Mutating a minibinder against a putative transcriptional regulator

The target is a putative transcriptional regulator from Actinomycetes.

Target sequence: MRIGELARRTAVSERLLRYYEEQGLLHPARLASGYRVYAESDVDQVRRIRTLLSAGLPTTLIAQVLPCVREDGGRLVPCAGLVADLTRERARIDARIDDLAASRRVLNTVIIAGETEPYDVEPPPGRGSARPAGRPTSTG

Starting binder: SAAAERAELYQDAANRLQQVIFLALGDDDLTDEEDREALRLFRAIKAGSGEAIDQLADFVERHSDKFSEEDKRRISAAFYEVRRLVN

A model of the two together, with the target as the first chain:
Amino acid sequence: MRIGELARRTAVSERLLRYYEEQGLLHPARLASGYRVYAESDVDQVRRIRTLLSAGLPTTLIAQVLPCVREDGGRLVPCAGLVADLTRERARIDARIDDLAASRRVLNTVIIAGETEPYDVEPPPGRGSARPAGRPTSTG
Amino acid sequence: SAAAERAELYQDAANRLQQVIFLALGDDDLTDEEDREALRLFRAIKAGSGEAIDQLADFVERHSDKFSEEDKRRISAAFYEVRRLVN
């Protein structure tokens, strides 16, 4: 089938289908004229790609996972080595979580210090803060 | 190496940016000329061009009426990752 029929059957734009090919996720046949020809199996492949991308996996990992995973009775069946690749991706995600948690701890420390030092706490912006007279005078 | 890992993360971020924009756009949302412009900008971004990142952001803003609020959030997050990792 041509790219337009694949797009209609999968509800995926032709623009996105060409992107999938550029990323190595689809491999249409090429005729001597150079135009793309897709097989019936590409319909399921496009749907699989969309599911994995919507789950937030990077395209490099998806390219490794797609040939490694089969559907059997509506479930994904992994091949050898898939668990190792997914474990590495989970470790990258865990590292990002740890970085964010560290940032959150620093912010909490600053917030707590501001709540426990009332005599030098600056008023919140935009809350009708009226200051007593006695602003620092300009030097002059 | 740390440099190779950062380069891989940057390529993933640039590809994700292209994906979230292309997922949001239908085939009729761009003219052929606009589509070629977007593709040229994505190629330059993958090559490390900070100027192309800014030019793509301007391109997205010019087409803001074609994006839902959810699309805008995803696109903004993807831009943040690309900007964080460039250079």
């Amino acid at each position: 089938m041509r790219i337009g029929e694949l797009a209609r059957r999968t509800a995926v734009s032709e623009r996105l289908l060409r992107y999938y090919e550029e990323q190595g996720l689809l491999h249409p046949a090429r005729l001597a004229s150079g135009y793309r020809v897709y097989a019936e199996s590409d319909v399921d492949q496009v749907r699989r790609i969309r599911t994995l991308l919507s789950a937030g996996l990077p395209t490099t990992l998806i390219a490794q996972v797609l040939p490694c995973v089969r559907e059997d009775g509506g479930r994904l069946v992994p091949c050898a080595g898939l668990v190792a690749d997914l474990t590495r991706e989970r470790a990258r995600i865990d590292a990002r979580i740890d970085d964010l948690a560290a940032s959150r701890r620093v912010l909490n420390t600053v917030i707590i210090a501001g709540e426990t030092e009332p005599y030098d706490v600056e008023p919140p912006p935009g809350r009708g803060s009226a200051r007593p007279a006695g602003r620092p005078t300009s030097t002059g | 190496s740390a440099a190779a890992e950062r380069a891989e993360l940057y390529q993933d971020a640039a590809n994700r940016l292209q994906q979230v924009i292309f997922l949001a756009l239908g085939d009729d949302d761009l003219t052929d000329e606009e589509d070629r412009e977007a593709l040229r900008l994505f190629r330059a971004i993958k090559a490390g061009s900070g100027e192309a990142i800014d030019q793509l952001a301007d391109f997205v803003e010019r087409h803001s009426d074609k994006f839902s609020e959810e699309d805008k959030r995803r696109i903004s997050a993807a831009f943040y990752e690309v900007r964080r990792l460039v250079n």

Every structure and every change in binding described here is a computed prediction, not a measurement.

What happens when the binder's first helix takes the mutation Gln19Ile?

Prediction: Binding is expected to improve, and this mutant becomes the parent, the design on which further mutations are made. Both side chains rest against target Tyr19 and Leu53, but nonpolar isoleucine probably suits those neighbours better than an amide. Nearby, the side chains of binder Asn15 and Gln18 gain hydrogen bonds to target Tyr19.

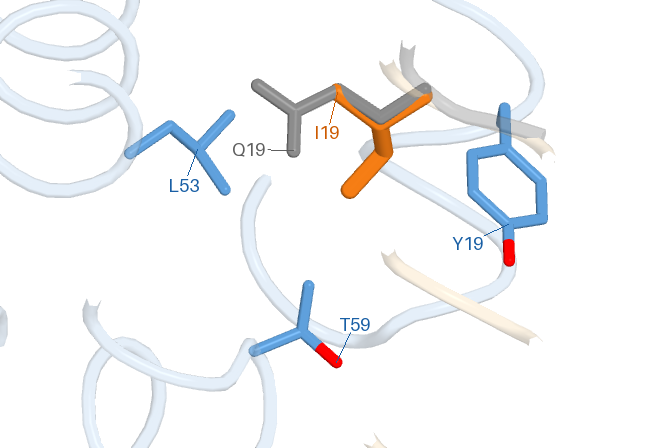
Gln19Ile, with the old side chain in gray, the new one in orange, and target Tyr19, Leu53 and Thr59 in blue. Dashes in these pictures mark polar contacts in a single prediction; the discussion ignores those that don't recur across predictions.

What does Asn15Trp do, one helical turn away?

Prediction: Computed affinity falls sharply, and the parent stays. Binder Asn15 hydrogen-bonds to target Tyr19 and Gln23. The mutant cannot be placed reliably on the target, so we can only infer that the bulky indole breaks those bonds or crowds the site.

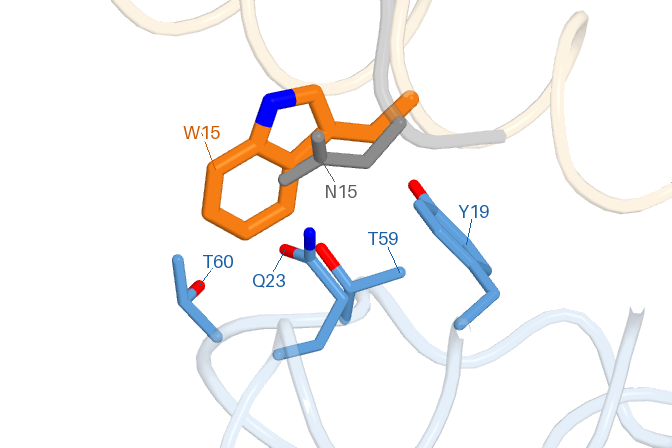
Asn15Trp beside target Tyr19, Gln23, Thr59 and Thr60.

How does the combination Glu5Leu + Gln11Leu + Asp27Ile fare?

Prediction: Modelled binding is greatly reduced, with no dependable bound structure. In the parent, Glu5 forms a salt bridge with target Arg92, Gln11 has no lasting contact, and Asp27 hydrogen-bonds to the backbone of target Glu14 and Arg15. Hydrocarbon side chains cannot make such bonds, though no single mutation can be blamed.

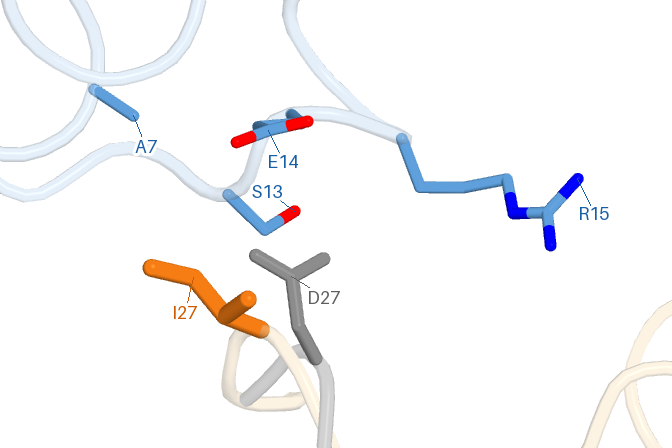
Asp27Ile with target Ser13, Glu14 and Arg15.

What if only that loop position changes, with Asp27Thr?

Prediction: The mutation is predicted to impair binding. Threonine still touches target Ser13 and bonds to the backbone of Glu14, but loses the bond to the backbone of Arg15. A carboxylate can accept hydrogen bonds from neighbouring backbone NH groups, a job that a hydroxyl seems to do only in part.

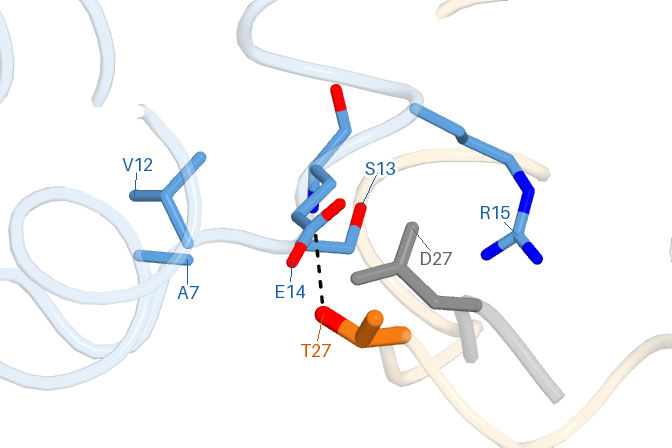
Asp27Thr near target Ser13, Glu14 and Arg15.

What should we expect from Gln18Thr + Leu23Ile + Leu25Asp?

Prediction: Computed affinity drops steeply. In the parent, Gln18 hydrogen-bonds to target Tyr19, Leu23 lies against target Leu16, and Leu25 grazes target Ser13 and Arg15. Threonine may be too short for glutamine's bond, but the mutant gives no trustworthy complex, and the effects cannot be separated.

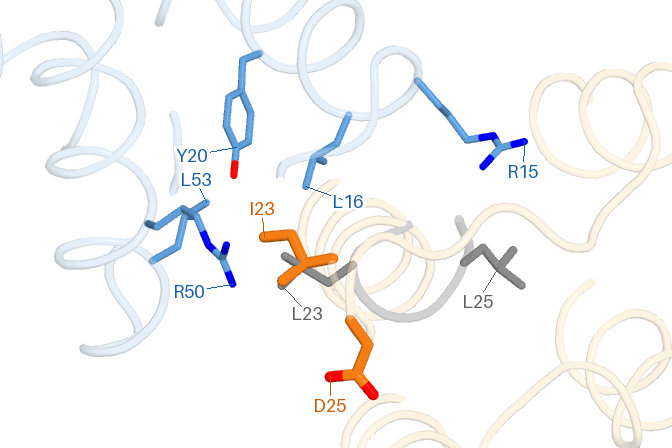
Leu25Asp and Leu23Ile laid onto the parent's pose, with target Arg15, Leu16 and Arg50.

And from Glu8Arg + Phe22Tyr + Arg36Glu?

Prediction: Modelled affinity rises, and all three mutations pass into the new parent. Binder Phe22 leaned on target Arg15, whereas Tyr22 also reaches Leu16 and Tyr19. Binder Arg8 sits near the like charge of target Arg92, and position 36 has no persistent contact before or after. The broader packing of tyrosine is a plausible cause, although this mutant does not isolate it.

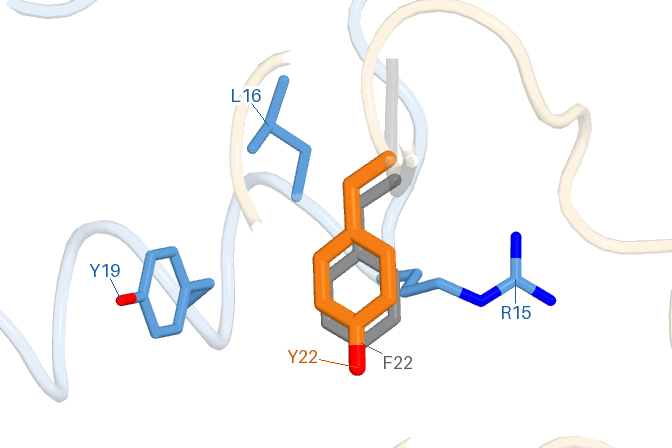
Phe22Tyr with target Arg15, Leu16 and Tyr19.

Where does Asn15Met + Gln18Ala + Tyr22Phe take the design?

Prediction: Computed binding is reduced, so the parent is kept. Binder positions 15 and 18 still touch the target but give up their hydrogen bonds to its Tyr19 and Gln23, while Phe22 loses touch with target Leu16. New contacts, including Met15 against target Thr59, apparently do not make up for the combined losses.

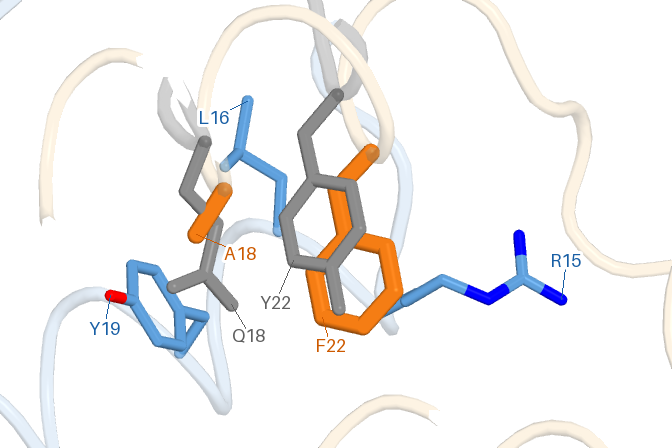
Tyr22Phe and Gln18Ala with target Arg15, Leu16 and Tyr19.

What is the effect of Ser76Ala, in the binder's fourth helix?

Prediction: Modelled binding is essentially unchanged, and the mutation is not carried forward. Neither serine nor alanine keeps up any contact with the target, so removing the hydroxyl presumably matters little to the interface.

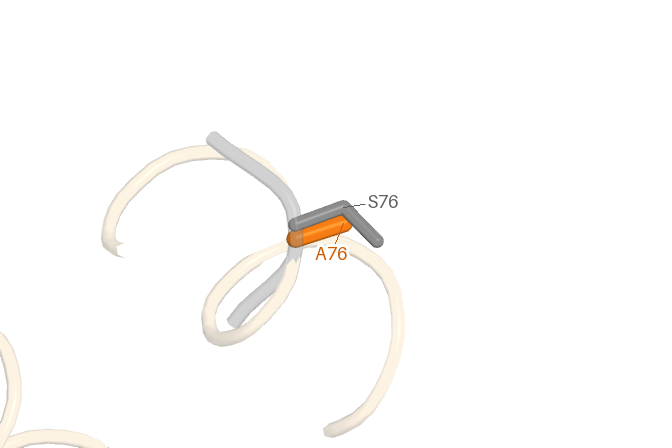
Ser76Ala, with no target residue close enough to draw.

How does the first helix respond to Tyr22Asn?

Prediction: The change is predicted to impair binding severely. The parent's ring spreads across target Arg15, Leu16 and Tyr19, and a short polar amide probably cannot cover that surface. No convincing bound arrangement emerges to test this reading.

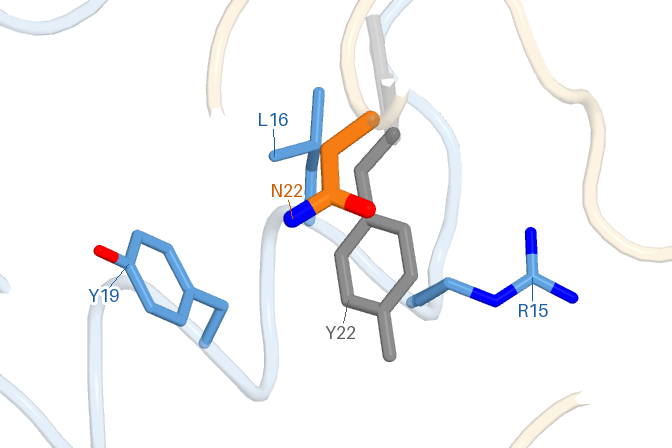
Tyr22Asn beside target Arg15, Leu16 and Tyr19.

What follows from Asp35Gln, in the second helix?

Prediction: Computed affinity falls a long way. Binder Asp35 forms a salt bridge with target Arg15. Glutamine still touches that arginine and even hydrogen-bonds to it, but carries no charge, which suggests that a neutral hydrogen bond is a poor substitute for the ion pair.

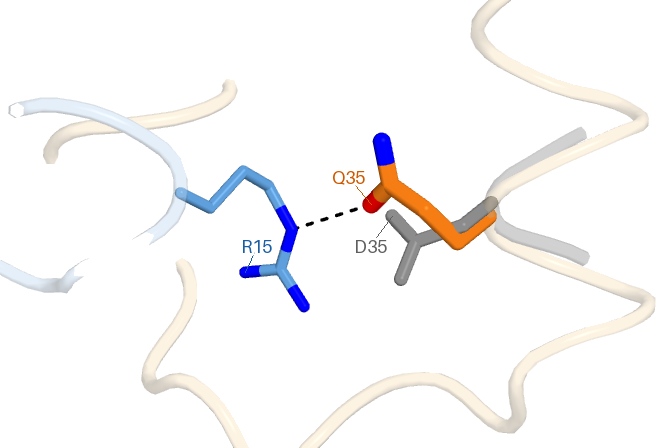
Asp35Gln with target Arg15.

What about a nonpolar side chain there, Asp35Ile?

Prediction: Here too, modelled binding is much reduced. Isoleucine lies against target Arg15 without pairing with its charge, and the backbone of binder Gly26 loses its hydrogen bond to the same arginine. The aspartate may therefore also help hold Arg15 where the binder's loop can reach it.

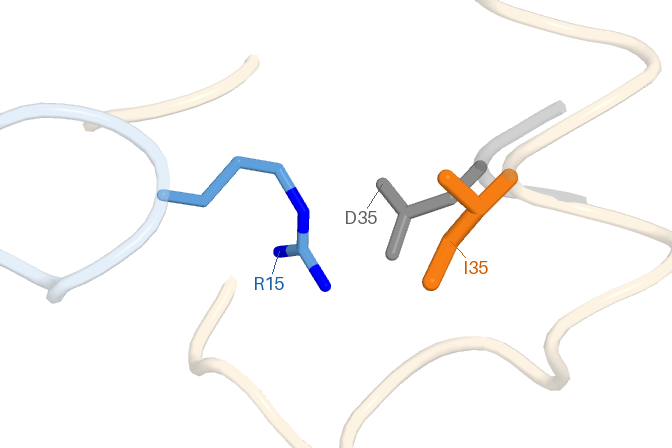
Asp35Ile next to target Arg15.

Back on the first helix, what does Gln18Leu do?

Prediction: A large loss of affinity is predicted. Binder Gln18 both rests on target Tyr19 and hydrogen-bonds to it. Leucine has similar bulk but no polar group, which points to the hydrogen bond as the important part, though the mutant's placement is too uncertain to confirm this.

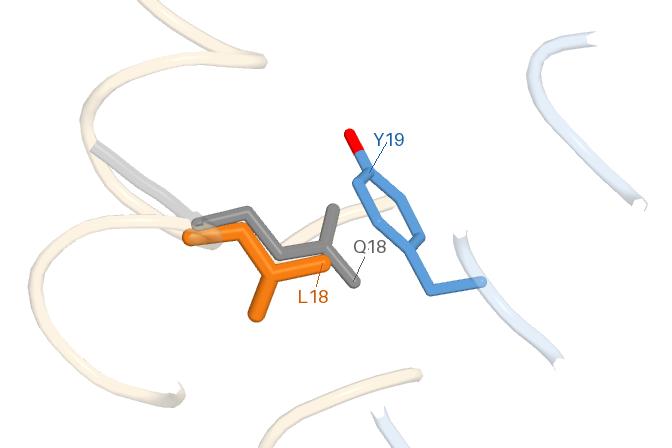
Gln18Leu with target Tyr19.

And next door, Ile19Thr?

Prediction: Computed affinity falls. Threonine keeps the contact with target Leu53 and makes its own hydrogen bond to target Tyr19, but the side chains of binder Asn15, Gln18 and Lys46 lose theirs to that tyrosine. Like the original glutamine, this polar residue seems to support the surrounding network less well than isoleucine.

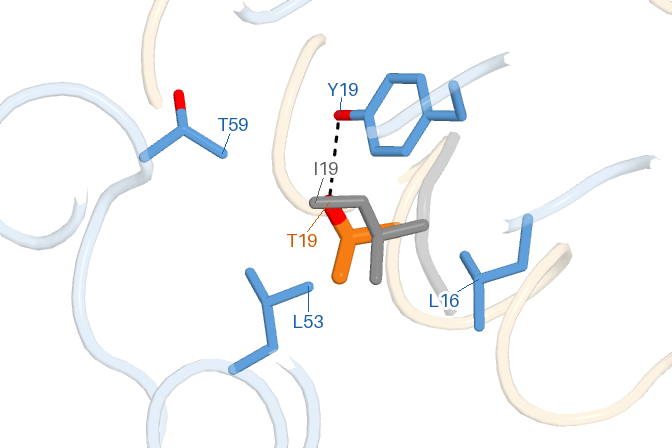
Ile19Thr among target Leu16, Tyr19, Leu53 and Thr59.

What happens with an aromatic ring on the second helix, Asp35Tyr?

Prediction: Tyrosine is predicted to impair binding greatly. It lies against target Arg15, but both the salt bridge and the backbone hydrogen bond from binder Gly26 disappear. Amide, aliphatic and aromatic replacements all cost heavily here, and the missing negative charge is the likeliest common cause.

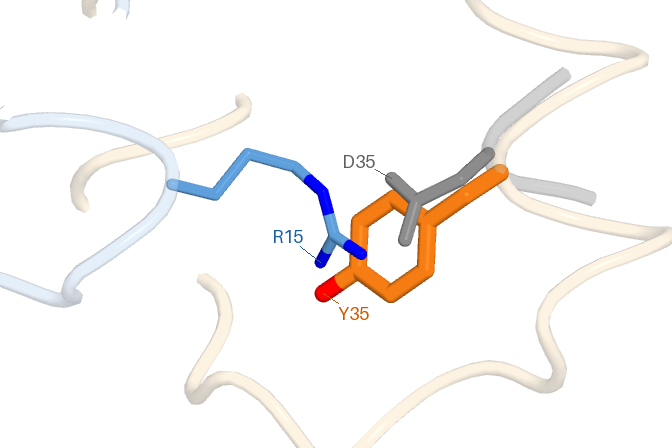
Asp35Tyr beside target Arg15.

How does the loop respond to Asp27Gly?

Prediction: Modelled affinity falls sharply. Glycine only brushes target Ser13 and Arg15, and the hydrogen bonds to the target's backbone are gone. Binder Gln18 and Lys46 also lose their bonds to target Tyr19. Besides removing an anchor, glycine may leave the loop more flexible.

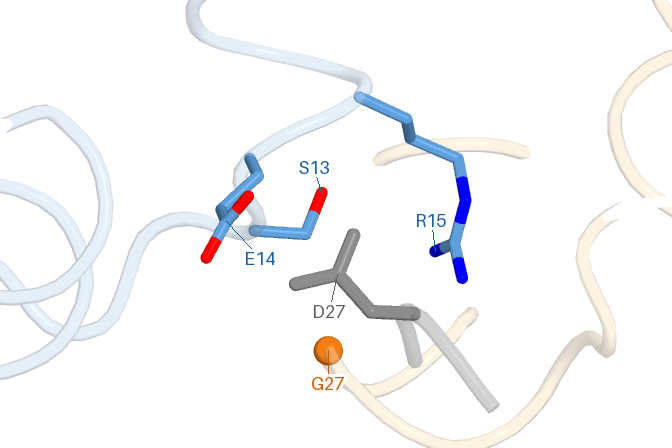
Asp27Gly with target Ser13, Glu14 and Arg15.

What comes of Leu30Glu, further along the loop?

Prediction: Computed binding is strongly reduced. Leucine only skimmed target Arg15, and glutamate forms a salt bridge with it. However, binder Asp27 loses the hydrogen bond between its own backbone and Arg15, along with its packing against target Glu14. The new ion pair may disturb an arrangement worth more than it adds.

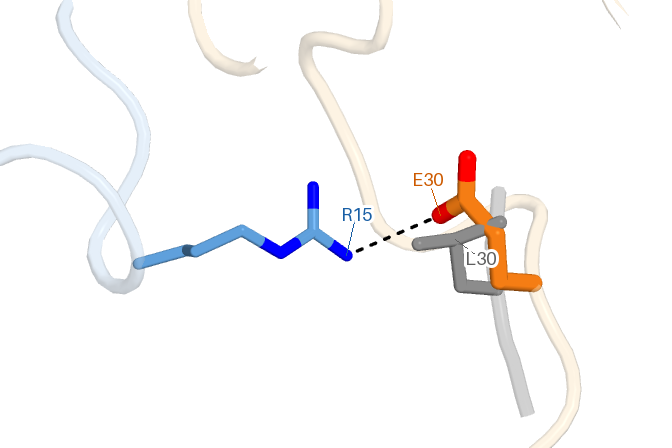
Leu30Glu with target Arg15.

What does the same substitution do in the first helix, as Leu23Glu?

Prediction: Modelled binding is improved, and this mutant becomes the parent. Leucine sat against target Leu16 and Arg50, while glutamate makes only glancing contact with Leu16. The contacts do not explain the gain. General attraction to the target's nearby arginines is possible, but no salt bridge appears.

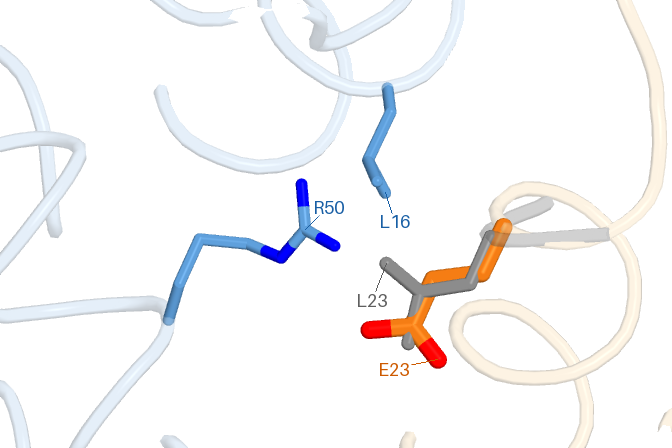
Leu23Glu near target Leu16 and Arg50.

What happens when a loop charge is reversed, with Asp27Arg?

Prediction: Computed affinity falls, and the parent stands. Binder Asp27 lies close to the negative charge of target Glu14, yet arginine forms no salt bridge there. It merely grazes target Arg15 and loses the backbone hydrogen bonds, which appear to outweigh any repulsion that aspartate suffers.

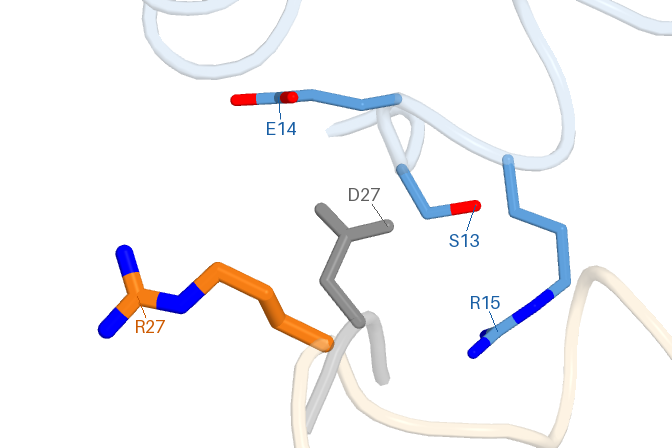
Asp27Arg with target Ser13, Glu14 and Arg15.

The best design overall carries Glu8Arg + Gln19Ile + Phe22Tyr + Leu23Glu + Arg36Glu. Its predicted binding is far better than that of the starting binder, and its interface is modelled with confidence.

Final sequence: SAAAERARLYQDAANRLQIVIYEALGDDDLTDEEDEEALRLFRAIKAGSGEAIDQLADFVERHSDKFSEEDKRRISAAFYEVRRLVN

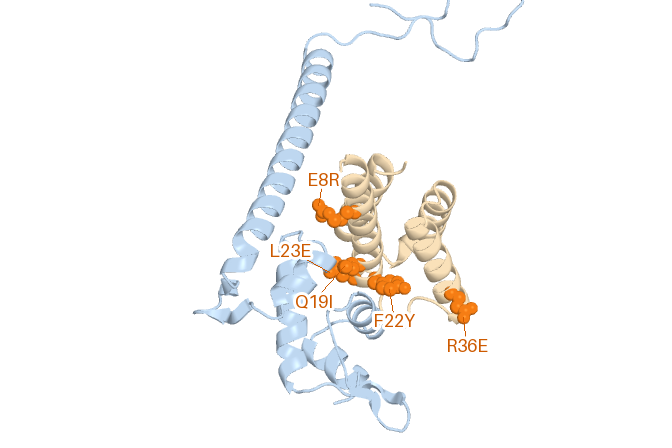
The whole final complex, with the target in pale blue, the binder in pale orange and the side chains that differ from the start as orange spheres.

What, then, does this target want from a binder? Around target Arg15, the predictions favor aspartate at binder position 35 for the salt bridge, and a loop in which Gly26 bonds to the arginine while Asp27 holds the backbone of target Glu14 and Arg15. Around target Tyr19, they favor nonpolar isoleucine at binder position 19, also touching target Leu53, and an aromatic ring at 22, with hydrogen bonds from the amides of binder Asn15 and Gln18. Glutamate is preferred to leucine at 23, for unclear reasons. Binder Lys46 bonds to target Tyr19 and binder Glu81 pairs with target Arg96, though neither is tested by mutation.

The predictions argue against removing the charge at binder position 35, replacing Asp27, adding an acid at 30, or placing a bulky ring at 15, leucine at 18 or a small polar residue at 19 or 22. Here they favor keeping the existing polar networks intact over gaining a new hydrogen bond or salt bridge at their expense.